The binder covers a mixed surface on its target, a barstar (barnase inhibitor) domain-containing protein from Chromatiales. On one side is a target helix carrying both hydrophobic and acidic side chains. Beside it lie strands rich in leucine and valine, bordered by loops with exposed backbone. The binder is a 73-residue helical minibinder whose second helix runs along the target helix while its third lies over the strands.

The target sequence, which may be one domain of the full protein, is: MTIQKCWRQRLRDWLAGEAPLLLLPQAESAEPLLALLDEAGFAPLVVDFGEIADKNDLMTAMREALGLDAWFGANWDALADALHGPDTPAERELVLVLQVPACGLKLASCDFVMLLEIIGEVADSERSCLRGAVVLGGAGAETQPDP

The starting binder is: SLERLLRQIKEVLREFGLDDPEFVEDVHRMVRFLYARGRTKAEILEGAAIVVPASQPEKAEGFYEELIRRYLP

Structure prediction before any mutation:
Amino acid sequence: MTIQKCWRQRLRDWLAGEAPLLLLPQAESAEPLLALLDEAGFAPLVVDFGEIADKNDLMTAMREALGLDAWFGANWDALADALHGPDTPAERELVLVLQVPACGLKLASCDFVMLLEIIGEVADSERSCLRGAVVLGGAGAETQPDP
Amino acid sequence: SLERLLRQIKEVLREFGLDDPEFVEDVHRMVRFLYARGRTKAEILEGAAIVVPASQPEKAEGFYEELIRRYLP
């Protein structure tokens, strides 16, 4: 019944495991999640899907979030390379925070699945600095009190 | 086991009104991906549930919880 008060525990359990993806309910603010990730020693990176309508918008958002230059190729292979990062050891692993708007994604589900697959592949790589992704707001109605 | 998992997830998608064939195939793609990588049933069900917010968040209410309740005792 009050299981959703456990999102912090679900996040901590996820961080201790190896699963690349976590679904958390919609929240009024991502800041508590970002603070917990930072305190746990991860580097959170927010991607707001509210303004992402297609693959090109997604690539632009990822280029900007990852701090890539204007020559970043806007394709899935280039994104995977960018998410791998350099071969140098990172001080903190990256956690993507994918903010889903309450009205749902405008991005086609096939493109969203491709992104999630890339995240899963990169996070499984021994050489990447990507821990995985938290999808925030996966069920908009979960922000409501349970009737 | 993969075929059973795909059918189980499709059944719940239909019950939630999320049974557009192209959308079901996108969810099945995520399931196949996680299954091929040796992920646990719990991780696969969560992965399937993650794709659902991409389309219809109002129809997705309770979807993850129902998957877990029905198939991960």

All structures and outcomes here are a model's predictions, and none is a laboratory measurement. Each candidate makes one replacement in the current lead, and that replacement is carried forward only if predicted binding improves.

## Candidate 1: Met30 to Leu

Met30 to Leu, in the binder's second helix, raises predicted affinity. Both side chains rest against target Leu116, so the partner is the same. Elsewhere, binder Ala54 picks up target Val100, and binder Tyr64 forms a hydrogen bond to target Arg10. Leucine is shorter and less flexible than methionine, and may fill this hydrophobic spot while letting the neighboring helices settle. This candidate becomes the current lead.

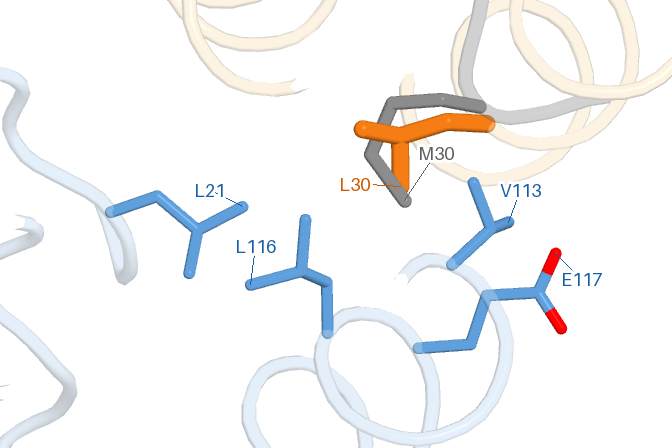
Binder Met30 to Leu, with the old side chain in gray, the new one in orange, and target Leu21, Val113, Leu116 and Glu117 in blue. Here and below, any dashes link polar atoms that lie close in one sampled model; the discussion ignores those that don't recur across predictions.

## Candidate 2: Glu43 to Phe

With Glu43 to Phe, in the binder's third helix, predicted affinity falls sharply. The glutamate lies against target Ala19, whereas the ring reaches target Leu21 and the whole binder shifts. Binder Arg39 loses its hydrogen bond to the backbone of target Glu18, and binder Glu46 leaves target Leu22. The bulky ring probably finds its hydrophobic partner at the cost of unseating its neighbors.

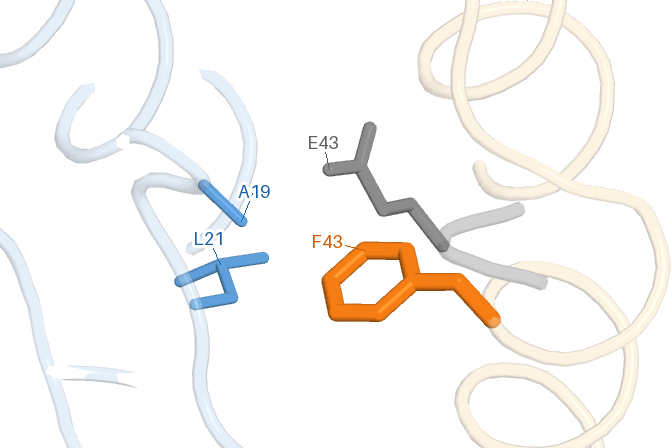
Binder Glu43 to Phe, beside target Ala19 and Leu21.

## Candidate 3: Leu30 to Tyr

Changing binder Leu30 to Tyr is predicted to diminish binding. Tyrosine keeps target Leu116 and also reaches Leu21, Val113 and Glu117, but the hydrogen bonds from binder Arg39 to target Glu18 and from binder Tyr64 to target Arg10 disappear. Touching more of the target need not mean fitting it better, and this large, polar-tipped ring may crowd a space that suits leucine.

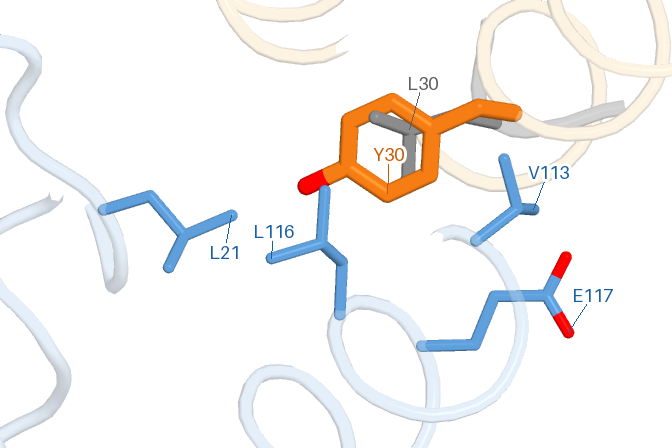
Binder Leu30 to Tyr, among target Leu21, Val113, Leu116 and Glu117.

## Candidate 4: Glu46 to Ala

Glu46 to Ala, in the binder's third helix, comes out far behind in the prediction. The glutamate forms a salt bridge with target Arg10, lies against target Leu22 and Leu23, and hydrogen-bonds to the Leu23 backbone. Alanine makes no lasting contact, and binder Tyr64 also lets go of target Arg10. The carboxylate appears to be an anchor, pairing a charge and a backbone group at once.

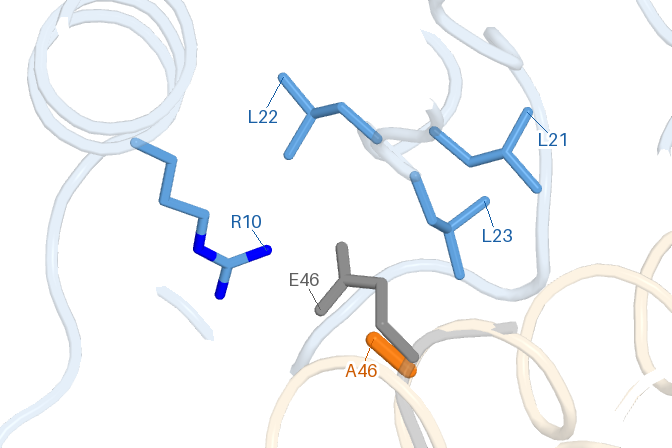
Binder Glu46 to Ala, with target Arg10, Leu21, Leu22 and Leu23.

## Candidate 5: Glu65 to Asp

Glu65 to Asp, in the binder's fourth helix, leaves predicted binding essentially unchanged. The glutamate only grazes target Thr143, and the shorter aspartate has no consistent partner. With the charge preserved, there is presumably little to lose at this peripheral position. The current lead keeps Glu65.

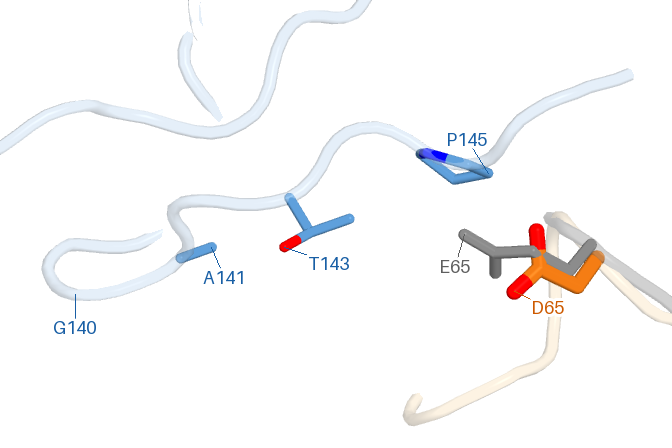
Binder Glu65 to Asp, near target Gly140, Ala141, Thr143 and Pro145.

## Candidate 6: Phe33 to Glu

After Phe33 to Glu, in the binder's second helix, predicted affinity is lower. The ring lies across Glu117, Gly120 and Glu121 of the target helix, where glycine's lack of a side chain leaves room for a flat group. Glutamate retains only the Glu117 contact. It likely suffers both from covering less surface and from bringing negative charge to an acidic patch.

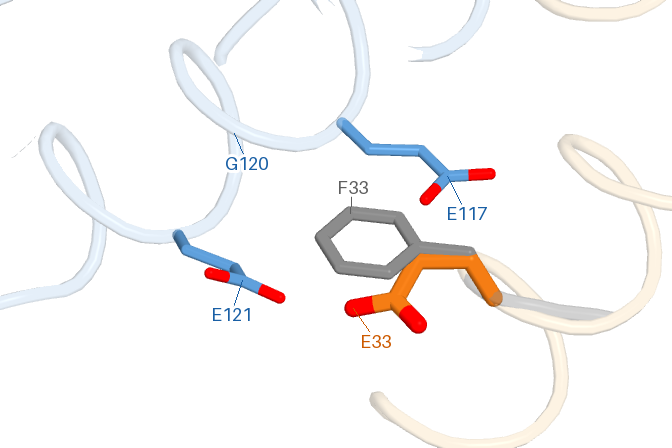
Binder Phe33 to Glu, opposite target Glu117, Gly120 and Glu121.

## Candidate 7: Tyr64 to Glu

Tyr64 to Glu, in the binder's fourth helix, reduces predicted binding. The hydrogen bond to target Arg10 becomes a salt bridge, which looks favorable, so the contacts alone do not explain the result. One possibility is that a second carboxylate adds little where binder Glu46 already pairs with that arginine, while the ring's bulk is missed.

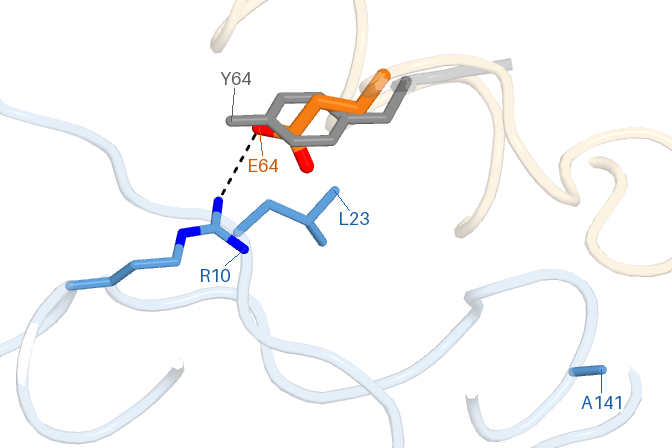
Binder Tyr64 to Glu, with target Arg10, Leu23 and Ala141.

## Candidate 8: Arg29 to Pro

Arg29 to Pro, within the binder's second helix, is predicted to diminish binding greatly. Arginine stretches over target Val113 and forms a salt bridge with target Glu117, while proline merely brushes target Ser109 and Val113. The binder moves, loosening the original hold of its Phe23 and Asp26 around target Ser109 and Cys110, although some new contacts form. Losing the arginine may be damaging enough, and proline, which lacks a backbone amide hydrogen, probably strains the helix as well.

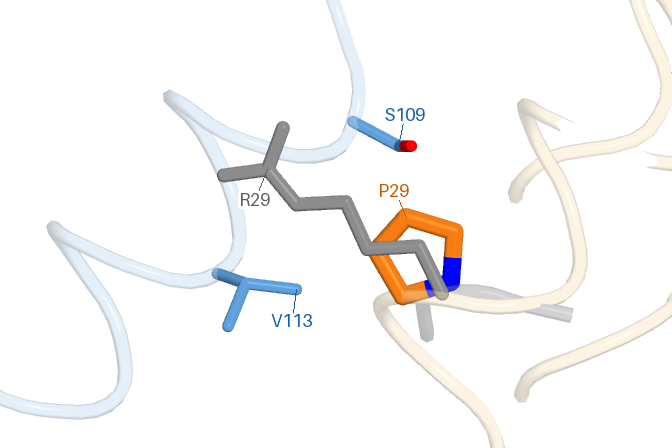
Binder Arg29 to Pro, with the old binder laid onto the new pose beside target Ser109 and Val113.

## Candidate 9: Ile50 to Arg

With Ile50 to Arg, in the binder's third helix, predicted affinity is much lower. Isoleucine sits in a hydrophobic cluster of target Leu21, Leu23, Phe112 and Val135. Arginine keeps Leu23 but reaches out to hydrogen-bond with the backbone of target Leu24 and Gly137. The binder is displaced, and its Leu30 comes off target Leu116. The new polar bonds apparently cannot repay the loss of hydrophobic packing at the center of the interface.

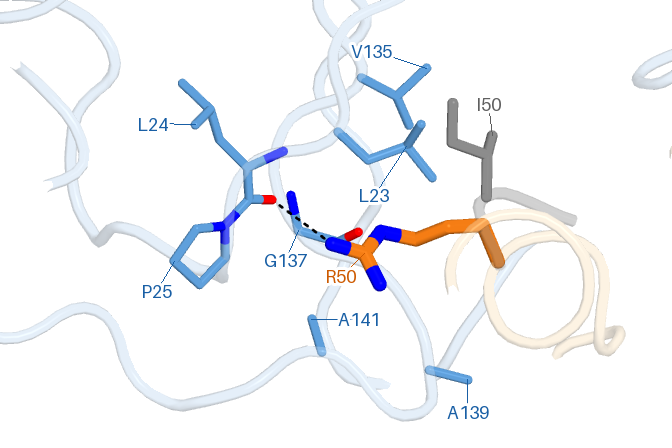
Binder Ile50 to Arg, with target residues including Leu23, Leu24, Val135 and Gly137.

## Candidate 10: Arg29 to Ala

Changing binder Arg29 to Ala puts the candidate far behind in the prediction. The binder can no longer be placed reliably on the target, so there are no new contacts to interpret. Alanine is comfortable in a helix, however, which suggests that the proline result reflects more than backbone strain. The arginine's reach to target Val113 and Glu117 probably matters in itself.

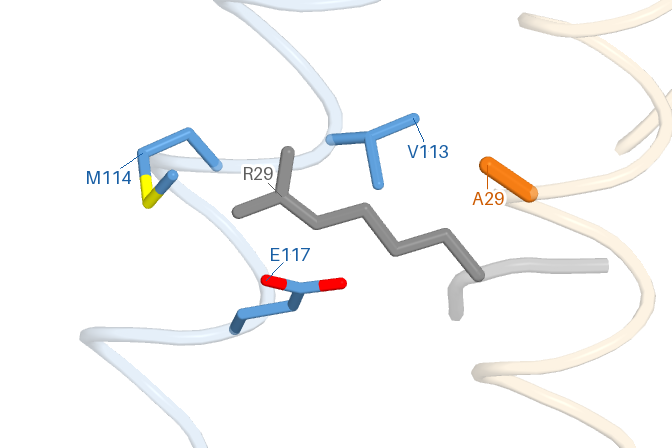
Binder Arg29 to Ala, with target Val113, Met114 and Glu117.

## Candidate 11: Phe33 to Ile

When binder Phe33 goes to Ile, predicted affinity falls. Isoleucine touches target Glu117 but misses Gly120 and Glu121, and binder Arg29 lies less closely against Glu117. Hydrophobicity alone seems insufficient here, since a short, branched side chain cannot spread along the helix as a ring does.

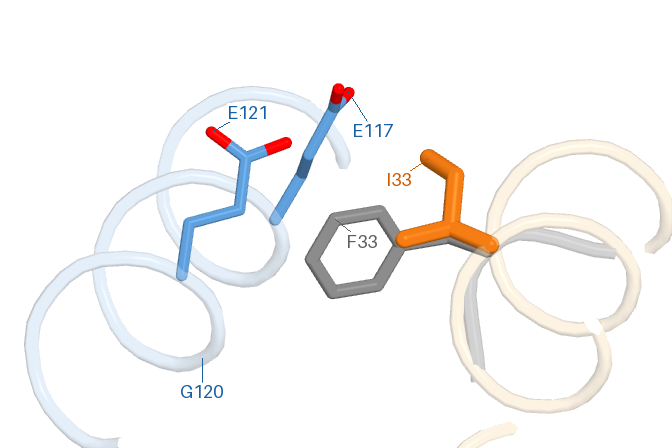
Binder Phe33 to Ile, facing target Glu117, Gly120 and Glu121.

## Candidate 12: Phe33 to Arg

For binder Phe33 to Arg, predicted binding is reduced. Arginine keeps target Glu117 and makes a salt bridge with target Glu121, but no longer covers Gly120. Acidic, aliphatic and basic replacements all give up that glycine contact, which points to the flat shape of phenylalanine as more valuable than a complementary charge.

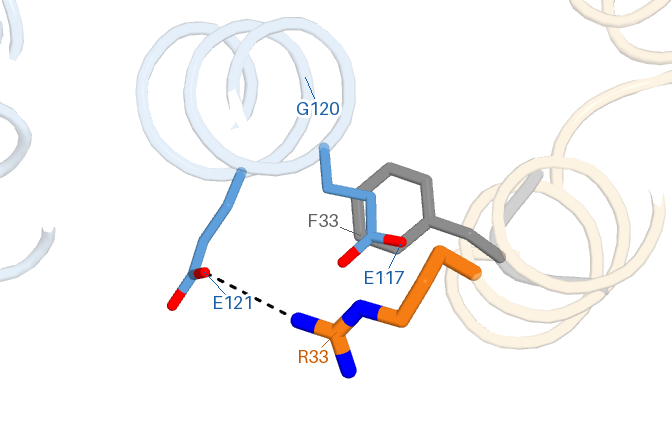
Binder Phe33 to Arg, alongside target Glu117, Gly120 and Glu121.

## Candidate 13: Asp26 to Glu

Asp26 to Glu, in the binder's second helix, lowers predicted affinity. Aspartate nestles against the start of the target helix, hydrogen-bonding to Ser109 and to the backbone of Cys110. Glutamate still touches Cys110 but makes neither bond. Because the charge is the same, the likely cause is geometry, with the extra methylene carrying the carboxylate past its partners.

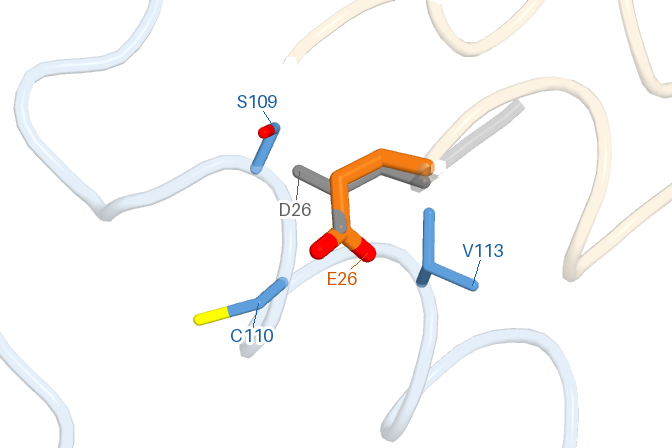
Binder Asp26 to Glu, near target Ser109, Cys110 and Val113.

## Candidate 14: Leu30 to Asn

With binder Leu30 changed to Asn, predicted affinity falls steeply. Asparagine leaves target Leu116 for Val113, and the bond between binder Tyr64 and target Arg10 is lost. Asparagine is close to leucine in size, so the probable penalty is a polar amide in hydrophobic surroundings. Methionine, leucine and tyrosine all reach Leu116, and leucine seems to fit it best.

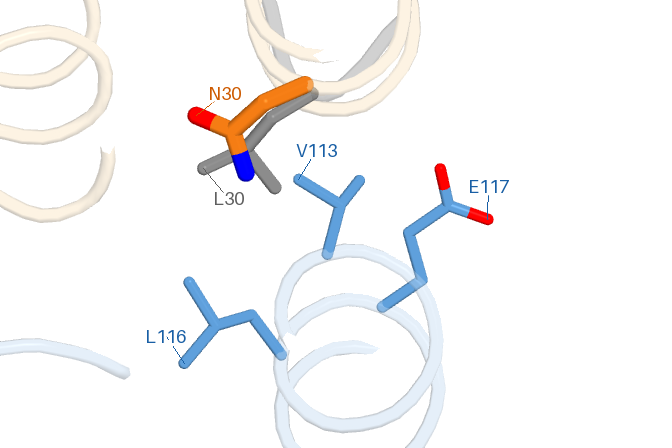
Binder Leu30 to Asn, with target Val113, Leu116 and Glu117.

## Candidate 15: Pro53 to Phe

Pro53 to Phe, in the binder's third helix, is predicted to boost binding. Proline meets only target Gly138, whereas the ring settles among target Leu23, Pro25, Val100, Val135, Leu136 and Gly137. Binder Ile50 also gains target Leu116, and binder Glu61 hydrogen-bonds to target Gln26.

Filling this largely hydrophobic patch probably outweighs the losses, which include the hydrogen bonds from binder Asp26 to target Ser109 and from binder Tyr64 to target Arg10. Removing a proline from a helix may help too. This candidate becomes the current lead, carrying both Leu30 and Phe53.

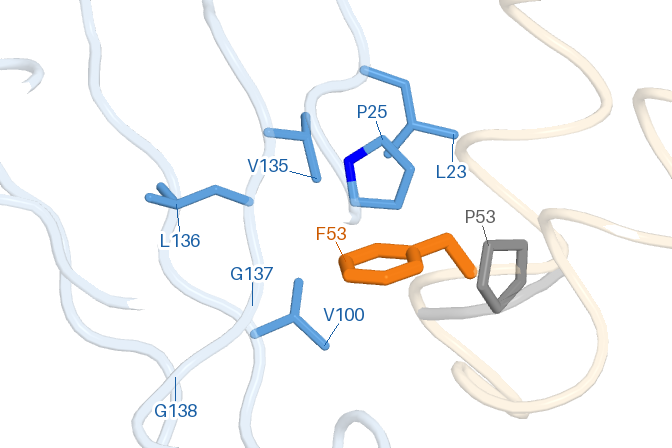
Binder Pro53 to Phe, among target Leu23, Pro25, Val100, Val135, Leu136, Gly137 and Gly138.

## Candidate 16: Glu61 to Gln

After Glu61 to Gln, in the binder's fourth helix, predicted affinity is about the same. Glutamate hydrogen-bonds to target Gln26, while glutamine hardly reaches it. That bond seems to be worth little, as is common at an interface rim where water competes. The current lead retains Glu61.

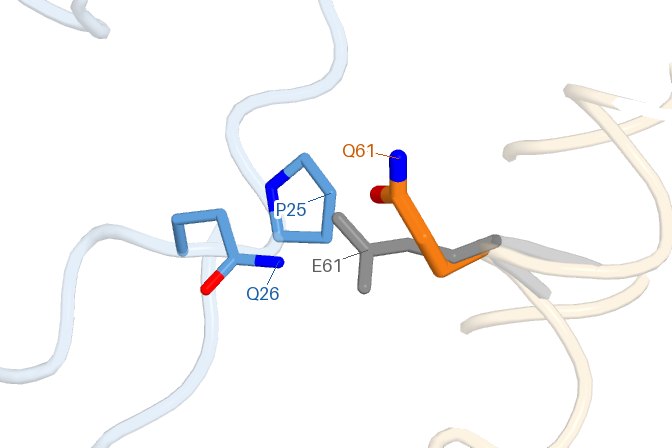
Binder Glu61 to Gln, beside target Pro25 and Gln26.

## Candidate 17: Arg37 to Val

Arg37 to Val, in the binder's second helix, comes out roughly level in the prediction. Arginine lies along target Glu121 and forms a salt bridge with target Asp124, which valine only skims. Elsewhere there are small trades, with binder Asp26 regaining its bond to target Ser109 and binder Phe53 losing target Val100. The salt bridge may be dispensable because binder Arg39 also pairs with Asp124. The current lead keeps Arg37.

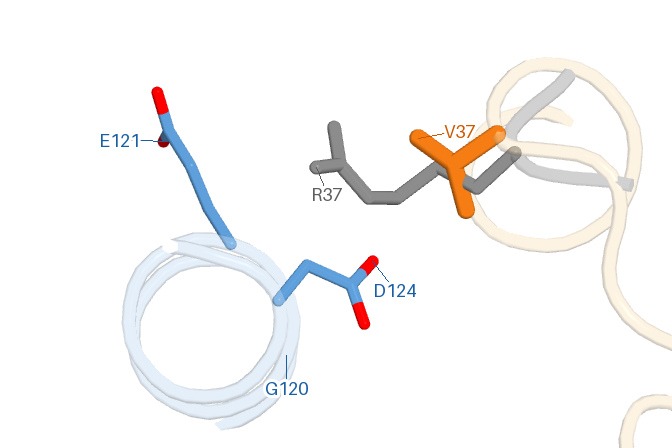
Binder Arg37 to Val, with target Gly120, Glu121 and Asp124.

## The resulting design

The best design overall is candidate 15, which combines Met30 to Leu with Pro53 to Phe. Its predicted affinity is far higher than that of the starting binder, and its interface is modelled with confidence.

Its sequence is: SLERLLRQIKEVLREFGLDDPEFVEDVHRLVRFLYARGRTKAEILEGAAIVVFASQPEKAEGFYEELIRRYLP

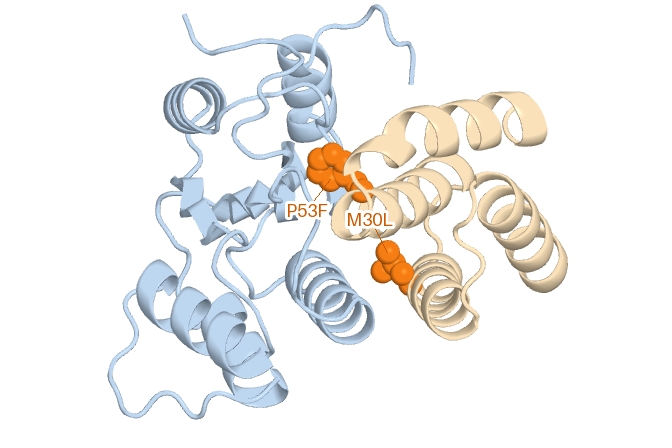
The whole final complex, with the target in pale blue, the binder in pale orange, and the changed binder side chains Leu30 and Phe53 as orange spheres.

## What this target wants from a binder

The predictions favor a hydrophobic center with closely fitted side chains. Binder position 30 does best with leucine against target Leu116, Ile50 suits the cluster around target Leu21, Leu23 and Phe112, and phenylalanine at position 53 fills the patch by target Pro25, Val100 and Val135. At binder position 33, a flat aromatic ring over target Gly120 is preferred to every alternative tried.

Around that center, they favor a few precisely placed charges on the binder: Arg29 reaching target Glu117, Glu46 joining target Arg10 and the Leu23 backbone, and the short Asp26 at the start of the target helix. Binder positions 37, 61 and 65 tolerate the replacements tried, without predicted gain.

The changes to avoid in the binder are polar or charged side chains at 30 and 50, large rings at 30 and 43, loss of the ring at 33, a longer acid at 26, glutamate in place of Tyr64, and removal of Arg29 or Glu46. An added salt bridge or hydrogen bond does not improve predicted binding here when it costs a well-fitted hydrophobic or aromatic side chain.